# Fitting a nanobody to a strand edge and a helix on a PqqD family protein

This site on a bacterial PqqD family protein poses two chemical problems at once. An exposed strand edge offers backbone hydrogen bonds, which demand precise alignment, while the neighboring helical surface mixes greasy side chains with polar and acidic ones. A nanobody has to accommodate both in a single orientation.

Target sequence: MNASTGQLDIKFEKNPSVVTRKVAGETILVPITKSIGNEPCLYTLDDTATFLWERLDGQRTGRDLVNELALSYEVGQEQAVTDVQAFLEQLKSVELVRSL

Starting nanobody: QVQLQESGGGLVQAGGSLRLSCAASGRTSGINVMAWFRQTPGKEREFVAAITLGGGIKLYADSVKGRLTISRGNAKNTVSLQMNVLKPDDTAVYYCAANHGVNFRNYEYWGQGTQVTVSS

Modelled complex:
């Protein structure tokens, strides 16, 4: 399945200013800078979001992430595209990831 | 238009628990993020928590992490806020918010709010 969005052909990496913690089986992202308004916030990722986060290495494209998610979680290709696009858009909007 | 309906507010003793729910209705296609905010009289509305409906990402204000948990509800376009170990400082009107967009900062739709009161 082909998506026409630019995200699938772009490489992504974690913003180096974000600290990752594992606590009680949860992945917690702690940005060094404040995020929403004047309120400090923490981000918690579920299993599939953690899977994607761990693969943001500056070498994988959005399409690579889609293919790996679909294989590892036995989800359909269209759903994997939707999930990866949502993940990347959400994290980019709060500067936890950046495109290369 | 999207309408948001909160429920589950009420009076509870300190140390107690409460579960709020919010359901979105109307033109809900494409709603991506739902959130909870709260407001006490005389103060600005403050962010509590948000969740992506499709991406498995939750966001919490530092002041509530570990006590308040946002999750998707059983019905489509429904979220809940589990509130544990409640303190008098948690007393507020809790508002549900929703967004077609993908960011956590600005919300297009708001509910009317539900009162949570925590007594000593």
């Amino acid at each position: 399945m082909n998506a026409s969005t630019g995200q699938l052909d772009i490489k992504f990496e974690k913003n180096p200013s974000v600290v990752t913690r594992k606590v009680a089986g949860e992945t917690i992202l702690v940005p060094i800078t404040k995020s929403i308004g004047n309120e400090p916030c923490l981000y918690t990722l579920d299993d599939t979001a953690t899977f994607l986060w761990e693969r943001l290495d500056g070498q994988r494209t959005g399409r690579d992430l889609v293919n790996e998610l679909a294989l590892s979680y036995e989800v359909g290709q269209e759903q994997a595209v939707t999930d990866v696009q949502a993940f990347l858009e959400q994290l980019k909007s709060v500067e936890l990831v950046r495109s290369l | 238009q999207v309408q948001l309906q909160e429920s589950g507010g009420g009076l509870v003793q300190a140390g107690g628990s409460l579960r709020l729910s919010c359901a979105a209705s109307g033109r809900t296609s494409g709603i991506n993020v739902m959130a909870w905010f709260r407001q006490t009289p005389g103060k600005e509305r403050e962010f509590v928590a948000a969740i992506t409906l499709g991406g498995g990402i939750k966001l919490y204000a530092d002041s509530v992490k570990g006590r308040l948990t946002i999750s998707r509800g059983n019905a489509k376009n429904t979220v809940s806020l589990q509130m544990n170990v409640l303190k008098p400082d948690d007393t507020a009107v809790y508002y549900c918010a929703a967004n077609h967009g993908v960011n956590f900062r600005n919300y297009e739709y708001w509910g009317q709010g539900t009162q949570v009161t925590v007594s000593s």

Every structure and binding outcome here is computed, and nothing has been measured. Numbering runs sequentially along each chain rather than following an antibody scheme, and all changes are in the nanobody.

In the starting model, CDR2 and the adjoining framework run along target residues Pro40 to Asp46. CDR3 lies against the target helix around Gln90 and reaches the loop containing Ile36. Each variant is built on, and compared with, the best design so far.

## 1. Arg105Pro

Arg105, in CDR3, hydrogen-bonds to the backbone of target Ser35 and Ser93 and rests against target Ile36. With proline there, predicted binding is weaker, and the complex cannot be modelled reliably. Proline removes the arginine side chain, but it also removes a backbone NH and restricts the loop's shape, so either effect could be responsible.

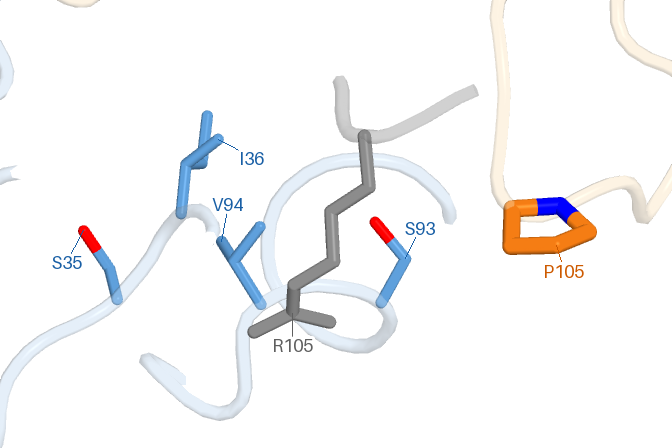
Arg105Pro overlaid on the earlier pose near target Ser35, Ile36, Ser93 and Val94, with the old side chain gray, the new one orange and target residues blue. Only one of the repeated predictions is pictured each time, with dashes for its possible hydrogen bonds; some don't hold up in repeat predictions, and the text doesn't count them.

## 2. Gly56Ala + Ile57Thr

In CDR2, Gly56 makes a backbone hydrogen bond with target Asp46, and Ile57 sits against target Leu45 and Leu91. The pair of changes is computed to be unfavorable, leaving the binding geometry uncertain. Threonine would put a hydroxyl against two leucines, which is a plausible cost, but this variant alone cannot separate the changes.

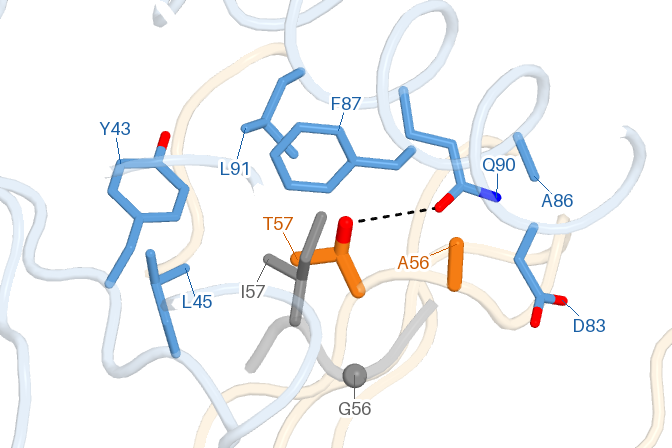
Gly56Ala + Ile57Thr, with target Leu45, Phe87, Gln90 and Leu91.

## 3. Gly56Ile

A large, branched side chain replaces the glycine that pairs with the backbone of target Asp46. The change is predicted to be neutral and is not kept. Ile56 only grazes target Asp46, Ala49 and Asp83, and the backbone hydrogen bond is no longer seen. There seems to be room here, but little reward for hydrophobic bulk in these partly acidic surroundings.

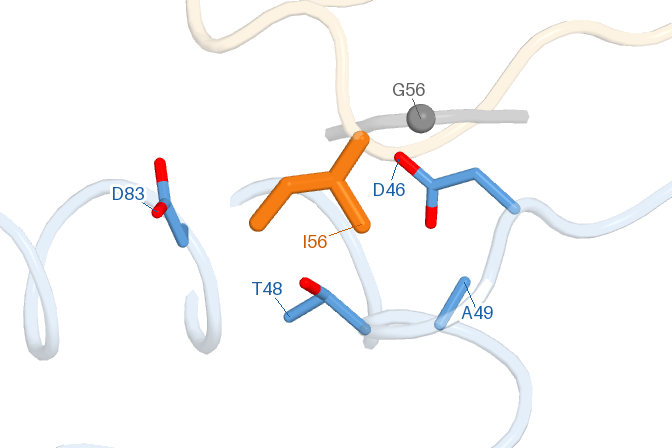
Gly56Ile, with target Asp46, Thr48, Ala49 and Asp83.

## 4. Leu59Tyr

Leu59, at the end of CDR2, nestles among target Ile36, Cys41 and Tyr43. The tyrosine variant is predicted to bind worse, and no dependable pose emerges. A long, rigid ring may fit poorly where the leucine does, and any crowding would fall right beside the backbone pairing made by nanobody Lys58 and Tyr60.

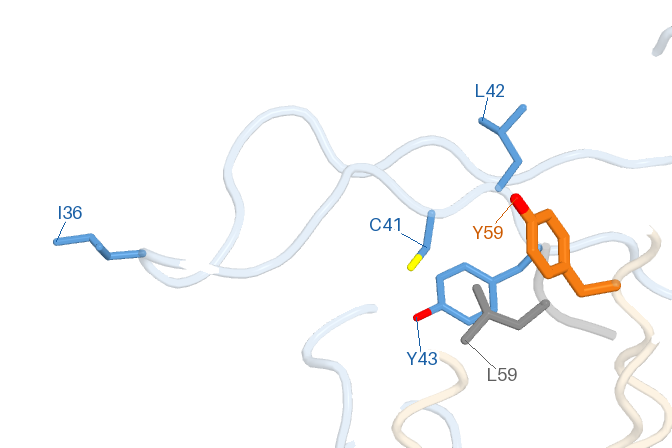
Leu59Tyr, with target Ile36, Cys41, Leu42 and Tyr43.

## 5. Val102Ser + Phe104His

Val102 lies against target Glu89 and Gln90, while Phe104 touches target Ile36, Tyr43, Gln90 and Val94. Making both CDR3 residues more polar is predicted to be deleterious. The nanobody's placement becomes uncertain, so new contacts cannot be read. Loss of nonpolar surface is a reasonable explanation, though neither change can be blamed individually.

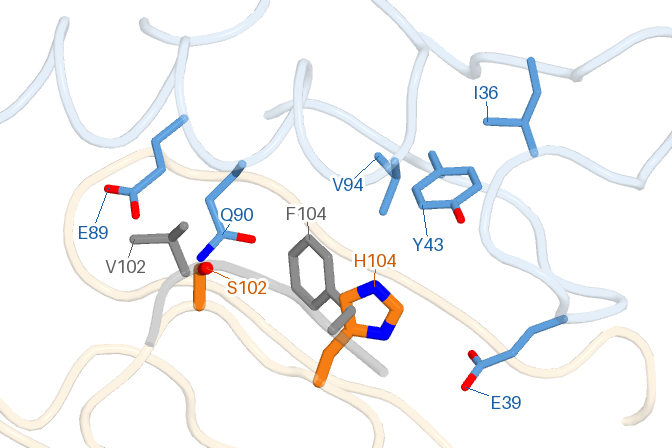
Val102Ser + Phe104His, with target Ile36, Tyr43, Glu89, Gln90 and Val94.

## 6. Leu59Tyr + Gly101Ser

Tyrosine again replaces the leucine that meets target Ile36, Cys41 and Tyr43, now alongside a change at Gly101, a CDR3 residue with no consistent target contact. Predicted binding is weaker, again without a trustworthy pose. Leu59Tyr did this on its own, so all we learn about Ser101 is that it does not compensate.

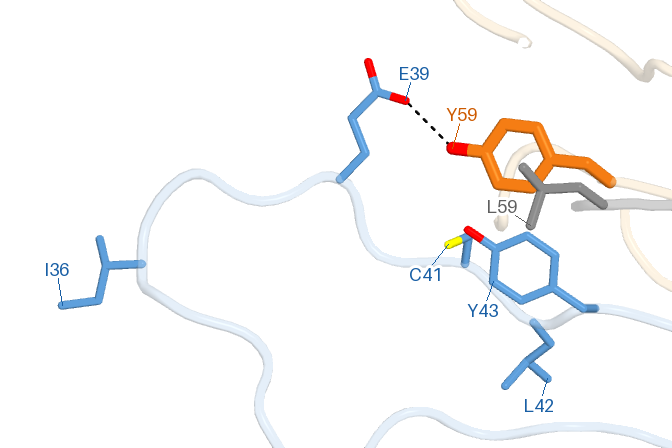
The Leu59Tyr change of this variant, with target Ile36, Cys41 and Tyr43.

## 7. Phe104Lys

This time Phe104 changes alone, giving up the ring that contacts target Ile36, Tyr43, Gln90 and Val94. Lysine is computed to be unfavorable, and the model settles on no reliable arrangement. A flexible, charged side chain is probably a poor substitute on this largely nonpolar patch, which offers little to pay for stripping water from its amino group.

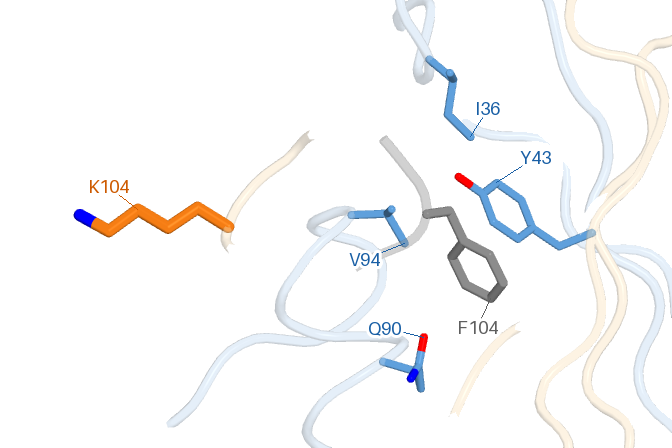
Phe104Lys overlaid on the earlier pose, with target Ile36, Tyr43, Gln90 and Val94.

## 8. Gly56Ala

A single methyl group is added to the glycine that hydrogen-bonds with target Asp46. Predicted binding is much stronger, and this becomes the best design so far.

Ala56 keeps the backbone bond, while nanobody Leu59 loses contact with target Ile36, so the contacts do not explain the gain. Alanine may limit the loop's flexibility while preserving the pairing, which isoleucine did not retain. The result also points to Ile57Thr as the likely problem in variant 2.

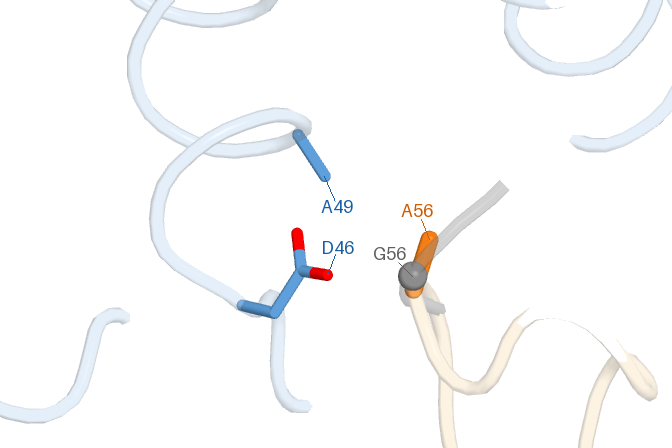
Gly56Ala, with target Asp46 and Ala49.

## 9. Ile57Phe

In the Ala56 design, Ile57 contacts target Leu45, Gln90 and Leu91, where strand meets helix. With phenylalanine, the nanobody is predicted to bind far worse. The ring retains those neighbors and also reaches target Phe87, so touching more is no guarantee of a better fit. Together with the threonine result, this suggests a spot that needs both nonpolar character and a particular size.

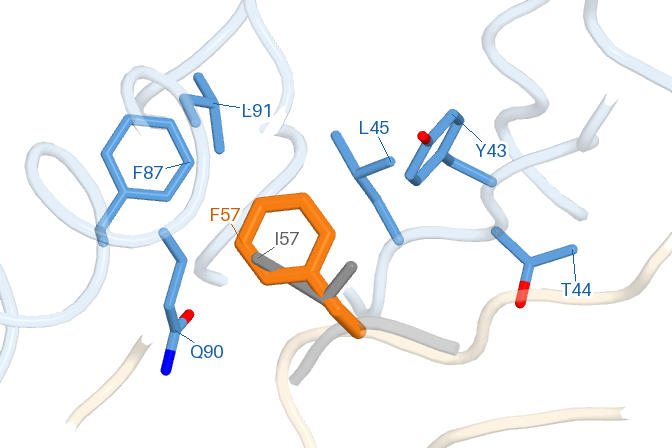
Ile57Phe, with target Leu45, Phe87, Gln90 and Leu91.

## 10. Leu59Tyr

Tyrosine is now tested in the Ala56 background, where Leu59 rests mainly on target Tyr43. The change is predicted to be strongly deleterious, and the pose is once more unresolved. Seeing the same direction in both backgrounds suggests that the difficulty lies with tyrosine at this position.

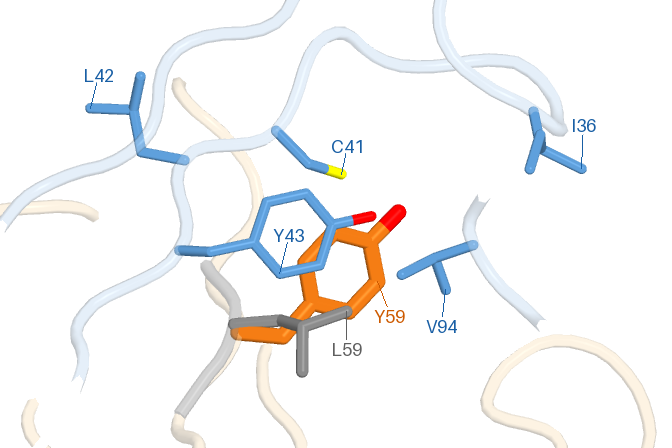
Leu59Tyr, with target Ile36, Cys41, Tyr43 and Val94.

## 11. Leu59Ile

The leucine against target Tyr43 is exchanged for its isomer, which branches closer to the backbone. This is computed to be favorable, and Ile59 joins Ala56 in the best design so far. It contacts target Cys41 as well as Tyr43. Beta-branched residues suit extended strands, so isoleucine may support the backbone pairing while filling the space without tyrosine's bulk.

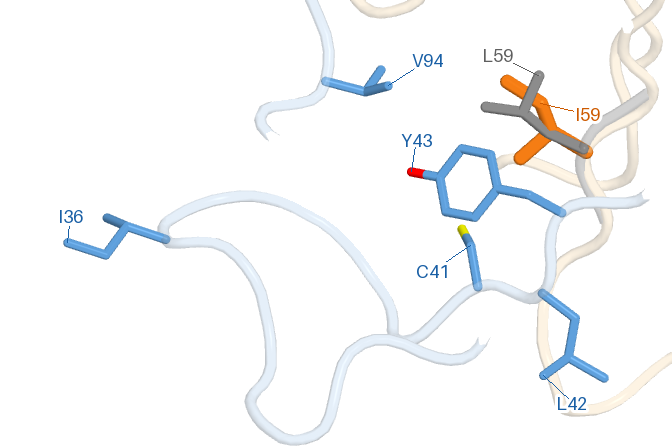
Leu59Ile, with target Ile36, Cys41, Tyr43 and Val94.

## 12. Phe104Ser

Phe104 now lies against target Gln90 and Val94. Predicted binding is weaker when it is cut down to serine. Ser104 makes no lasting contact, and nanobody Arg105 loses its hydrogen bond to the backbone of target Ser93. As with lysine and the histidine-containing pair, the likely cost is the missing hydrophobic ring, which may also position the rest of CDR3.

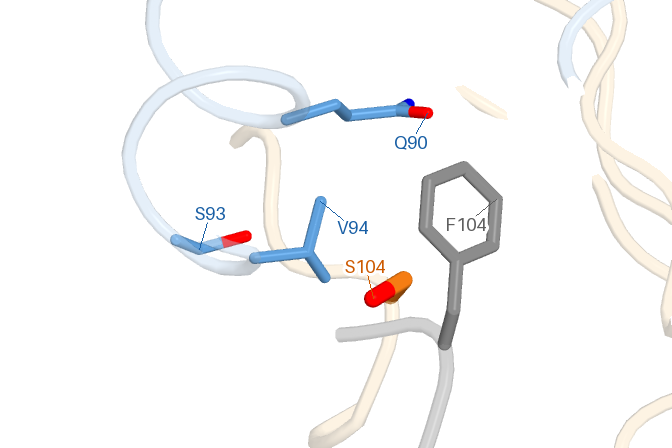
Phe104Ser, with target Gln90, Ser93 and Val94.

## 13. Gly55Ala

Gly55, in the CDR2 turn, only brushes target Asp46. Adding a methyl here is computed to be highly unfavorable. Ala55 remains a marginal contact, nanobody Ala56 now presses against target Asp46, and Arg105 loses its bond to target Ser93. Those shifts hardly account for so large an effect. The turn may need backbone angles that only glycine adopts easily.

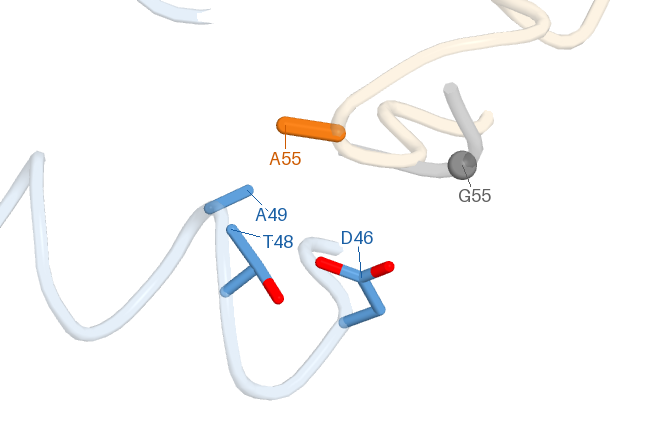
Gly55Ala with the old binder overlaid on the new pose, near target Asp46, Thr48 and Ala49.

## 14. Arg105Gly

Here the arginine that hydrogen-bonds to the backbone of target Ser93 loses its whole side chain. Predicted binding is essentially unchanged, and arginine stays. Gly105 has no persistent contact, so that bond appears to be worth little. Although the background differs, this suggests that proline's cost in variant 1 came from its backbone constraints.

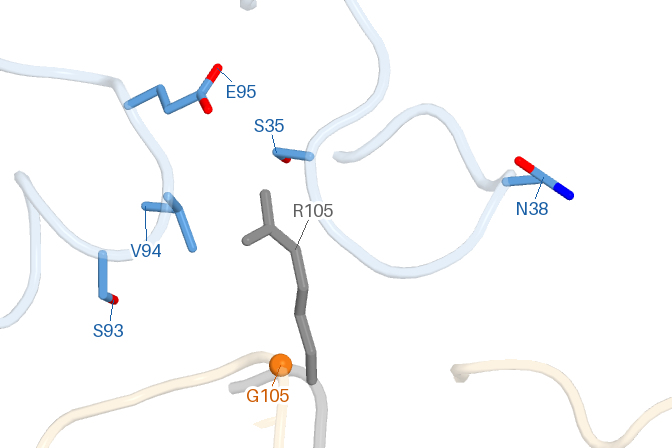
Arg105Gly, with target Ser35, Ser93, Val94 and Glu95.

## 15. Ala56Ser + Val102His

Ala56 pairs with the backbone of target Asp46. Val102 touches target Glu89 and Gln90, and its backbone hydrogen-bonds to target Ser93. The combination is predicted to be beneficial, and both changes enter the best design so far.

Ser56 preserves the pairing, while His102 contacts target Ala86, Glu89 and Gln90 and hydrogen-bonds to Gln90. Further along CDR3, Asn103 now meets target Ser93, the Phe104 backbone bonds to that serine, and Arg105 reaches target Val94. Histidine's polar ring plausibly suits this polar helix face, but the credit cannot be divided between the changes.

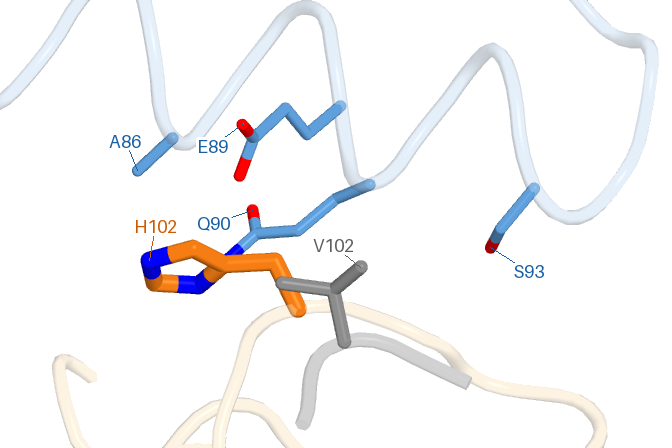
The Val102His change of this variant, with target Ala86, Glu89, Gln90 and Ser93.

## 16. Ser56Ala + His102Thr

Ser56, paired with target Asp46, returns to alanine, and threonine replaces the histidine that contacts target Ala86, Glu89 and Gln90. This variant is predicted to bind worse.

Ala56 keeps the backbone bond and Ile57 gains contact with target Gln90. Thr102 still touches target Glu89 and Gln90 but lacks the hydrogen bond and the reach to Ala86, and the contacts just gained by nanobody residues 103 to 105 disappear. That hints at a role for histidine in seating CDR3, though position 56 changes too.

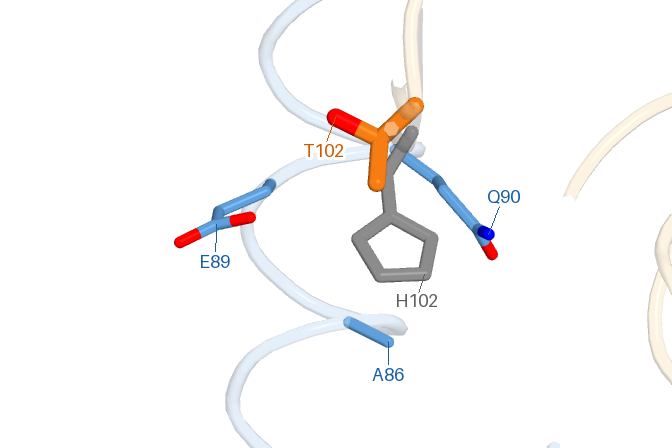
The His102Thr change of this variant, with target Ala86, Glu89 and Gln90.

## 17. Thr52Tyr + Ile59Val

Thr52, in CDR2, is at the edge of contact with target Gln90, while Ile59 now meets target Ile36, Cys41 and Tyr43. Together the changes are predicted to be neutral, and neither is carried forward. Tyr52 makes fuller contact with target Gln90, but the shorter Val59 misses Ile36, and nanobody Phe104 and Arg105 lose touch with target Val94. Gains and losses may cancel, or both changes may simply matter little.

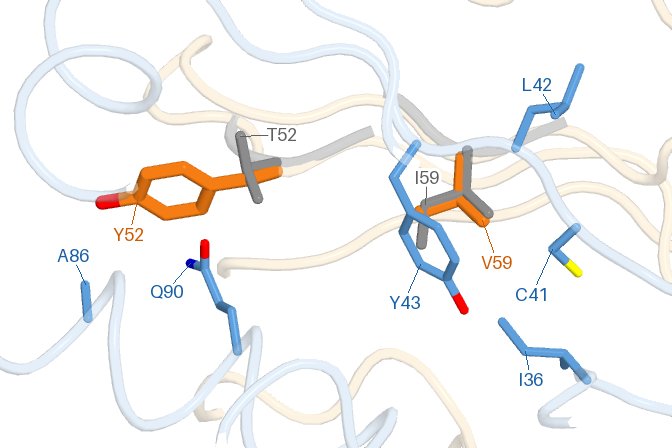
Thr52Tyr + Ile59Val, with target Ile36, Cys41, Tyr43 and Gln90.

## 18. Lys58Arg + Asn103Leu

Lys58 makes a backbone hydrogen bond with target Thr44, and Asn103 rests on target Ser93. The double change is computed to be unfavorable. Arg58 retains the backbone bond, whereas Leu103 only skims target Glu89 and Ser93. Nanobody Ile57 gains target Gln90, and Arg105 loses target Val94. Leucine may be a poor match for these polar neighbors, but an effect of arginine cannot be excluded.

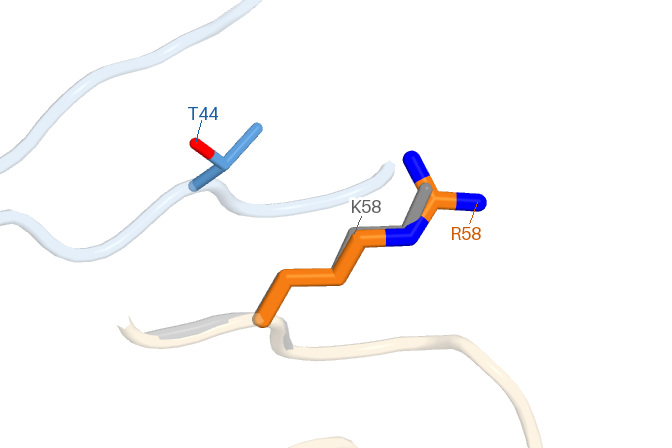
The Lys58Arg change of this variant, with target Thr44.

## What this target wants from a binder

The best design overall is variant 15, which differs from the start by Gly56Ser + Leu59Ile + Val102His. It is predicted to bind much better than the starting nanobody, and its interface is modelled with confidence.

Final nanobody: QVQLQESGGGLVQAGGSLRLSCAASGRTSGINVMAWFRQTPGKEREFVAAITLGGSIKIYADSVKGRLTISRGNAKNTVSLQMNVLKPDDTAVYYCAANHGHNFRNYEYWGQGTQVTVSS

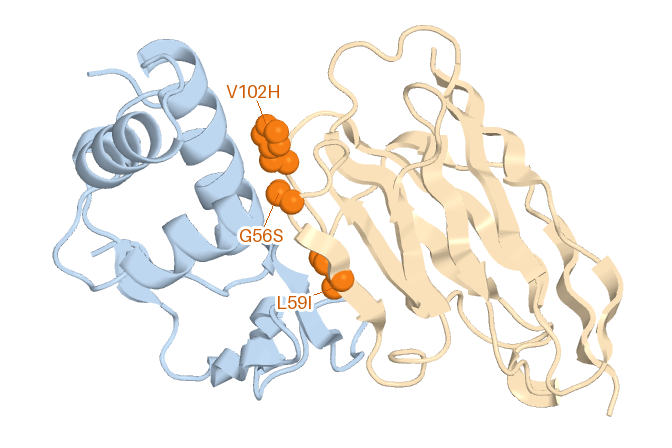
The whole final complex, with the target pale blue, the binder pale orange and the side chains that differ from the start as orange spheres.

The predictions favor an intact backbone ladder, with nanobody residues 56, 58, 60 and 62 bonded to target Asp46, Thr44, Leu42 and Pro40, respectively. Around it they favor glycine at nanobody position 55 and a small side chain at 56, either alanine or, alongside His102, serine. Medium-sized aliphatic residues suit the nonpolar spots: Ile57 against target Leu45, and Ile59 against target Ile36, Cys41 and Tyr43.

On the helix, the predictions favor keeping Phe104 against target Gln90 and Val94. His102 hydrogen-bonded to target Gln90 and Asn103 beside target Ser93 also belong to the preferred arrangement, though the evidence for both comes only from paired changes. The Arg105 side chain appears dispensable in the background where glycine was tried.

The models argue against alanine at nanobody position 55, phenylalanine and probably threonine at 57, tyrosine at 59, small polar or charged replacements at 104, and proline at 105. Overall, they favor side chains that fit the available space and preserve the loops' shapes over those that merely add bulk.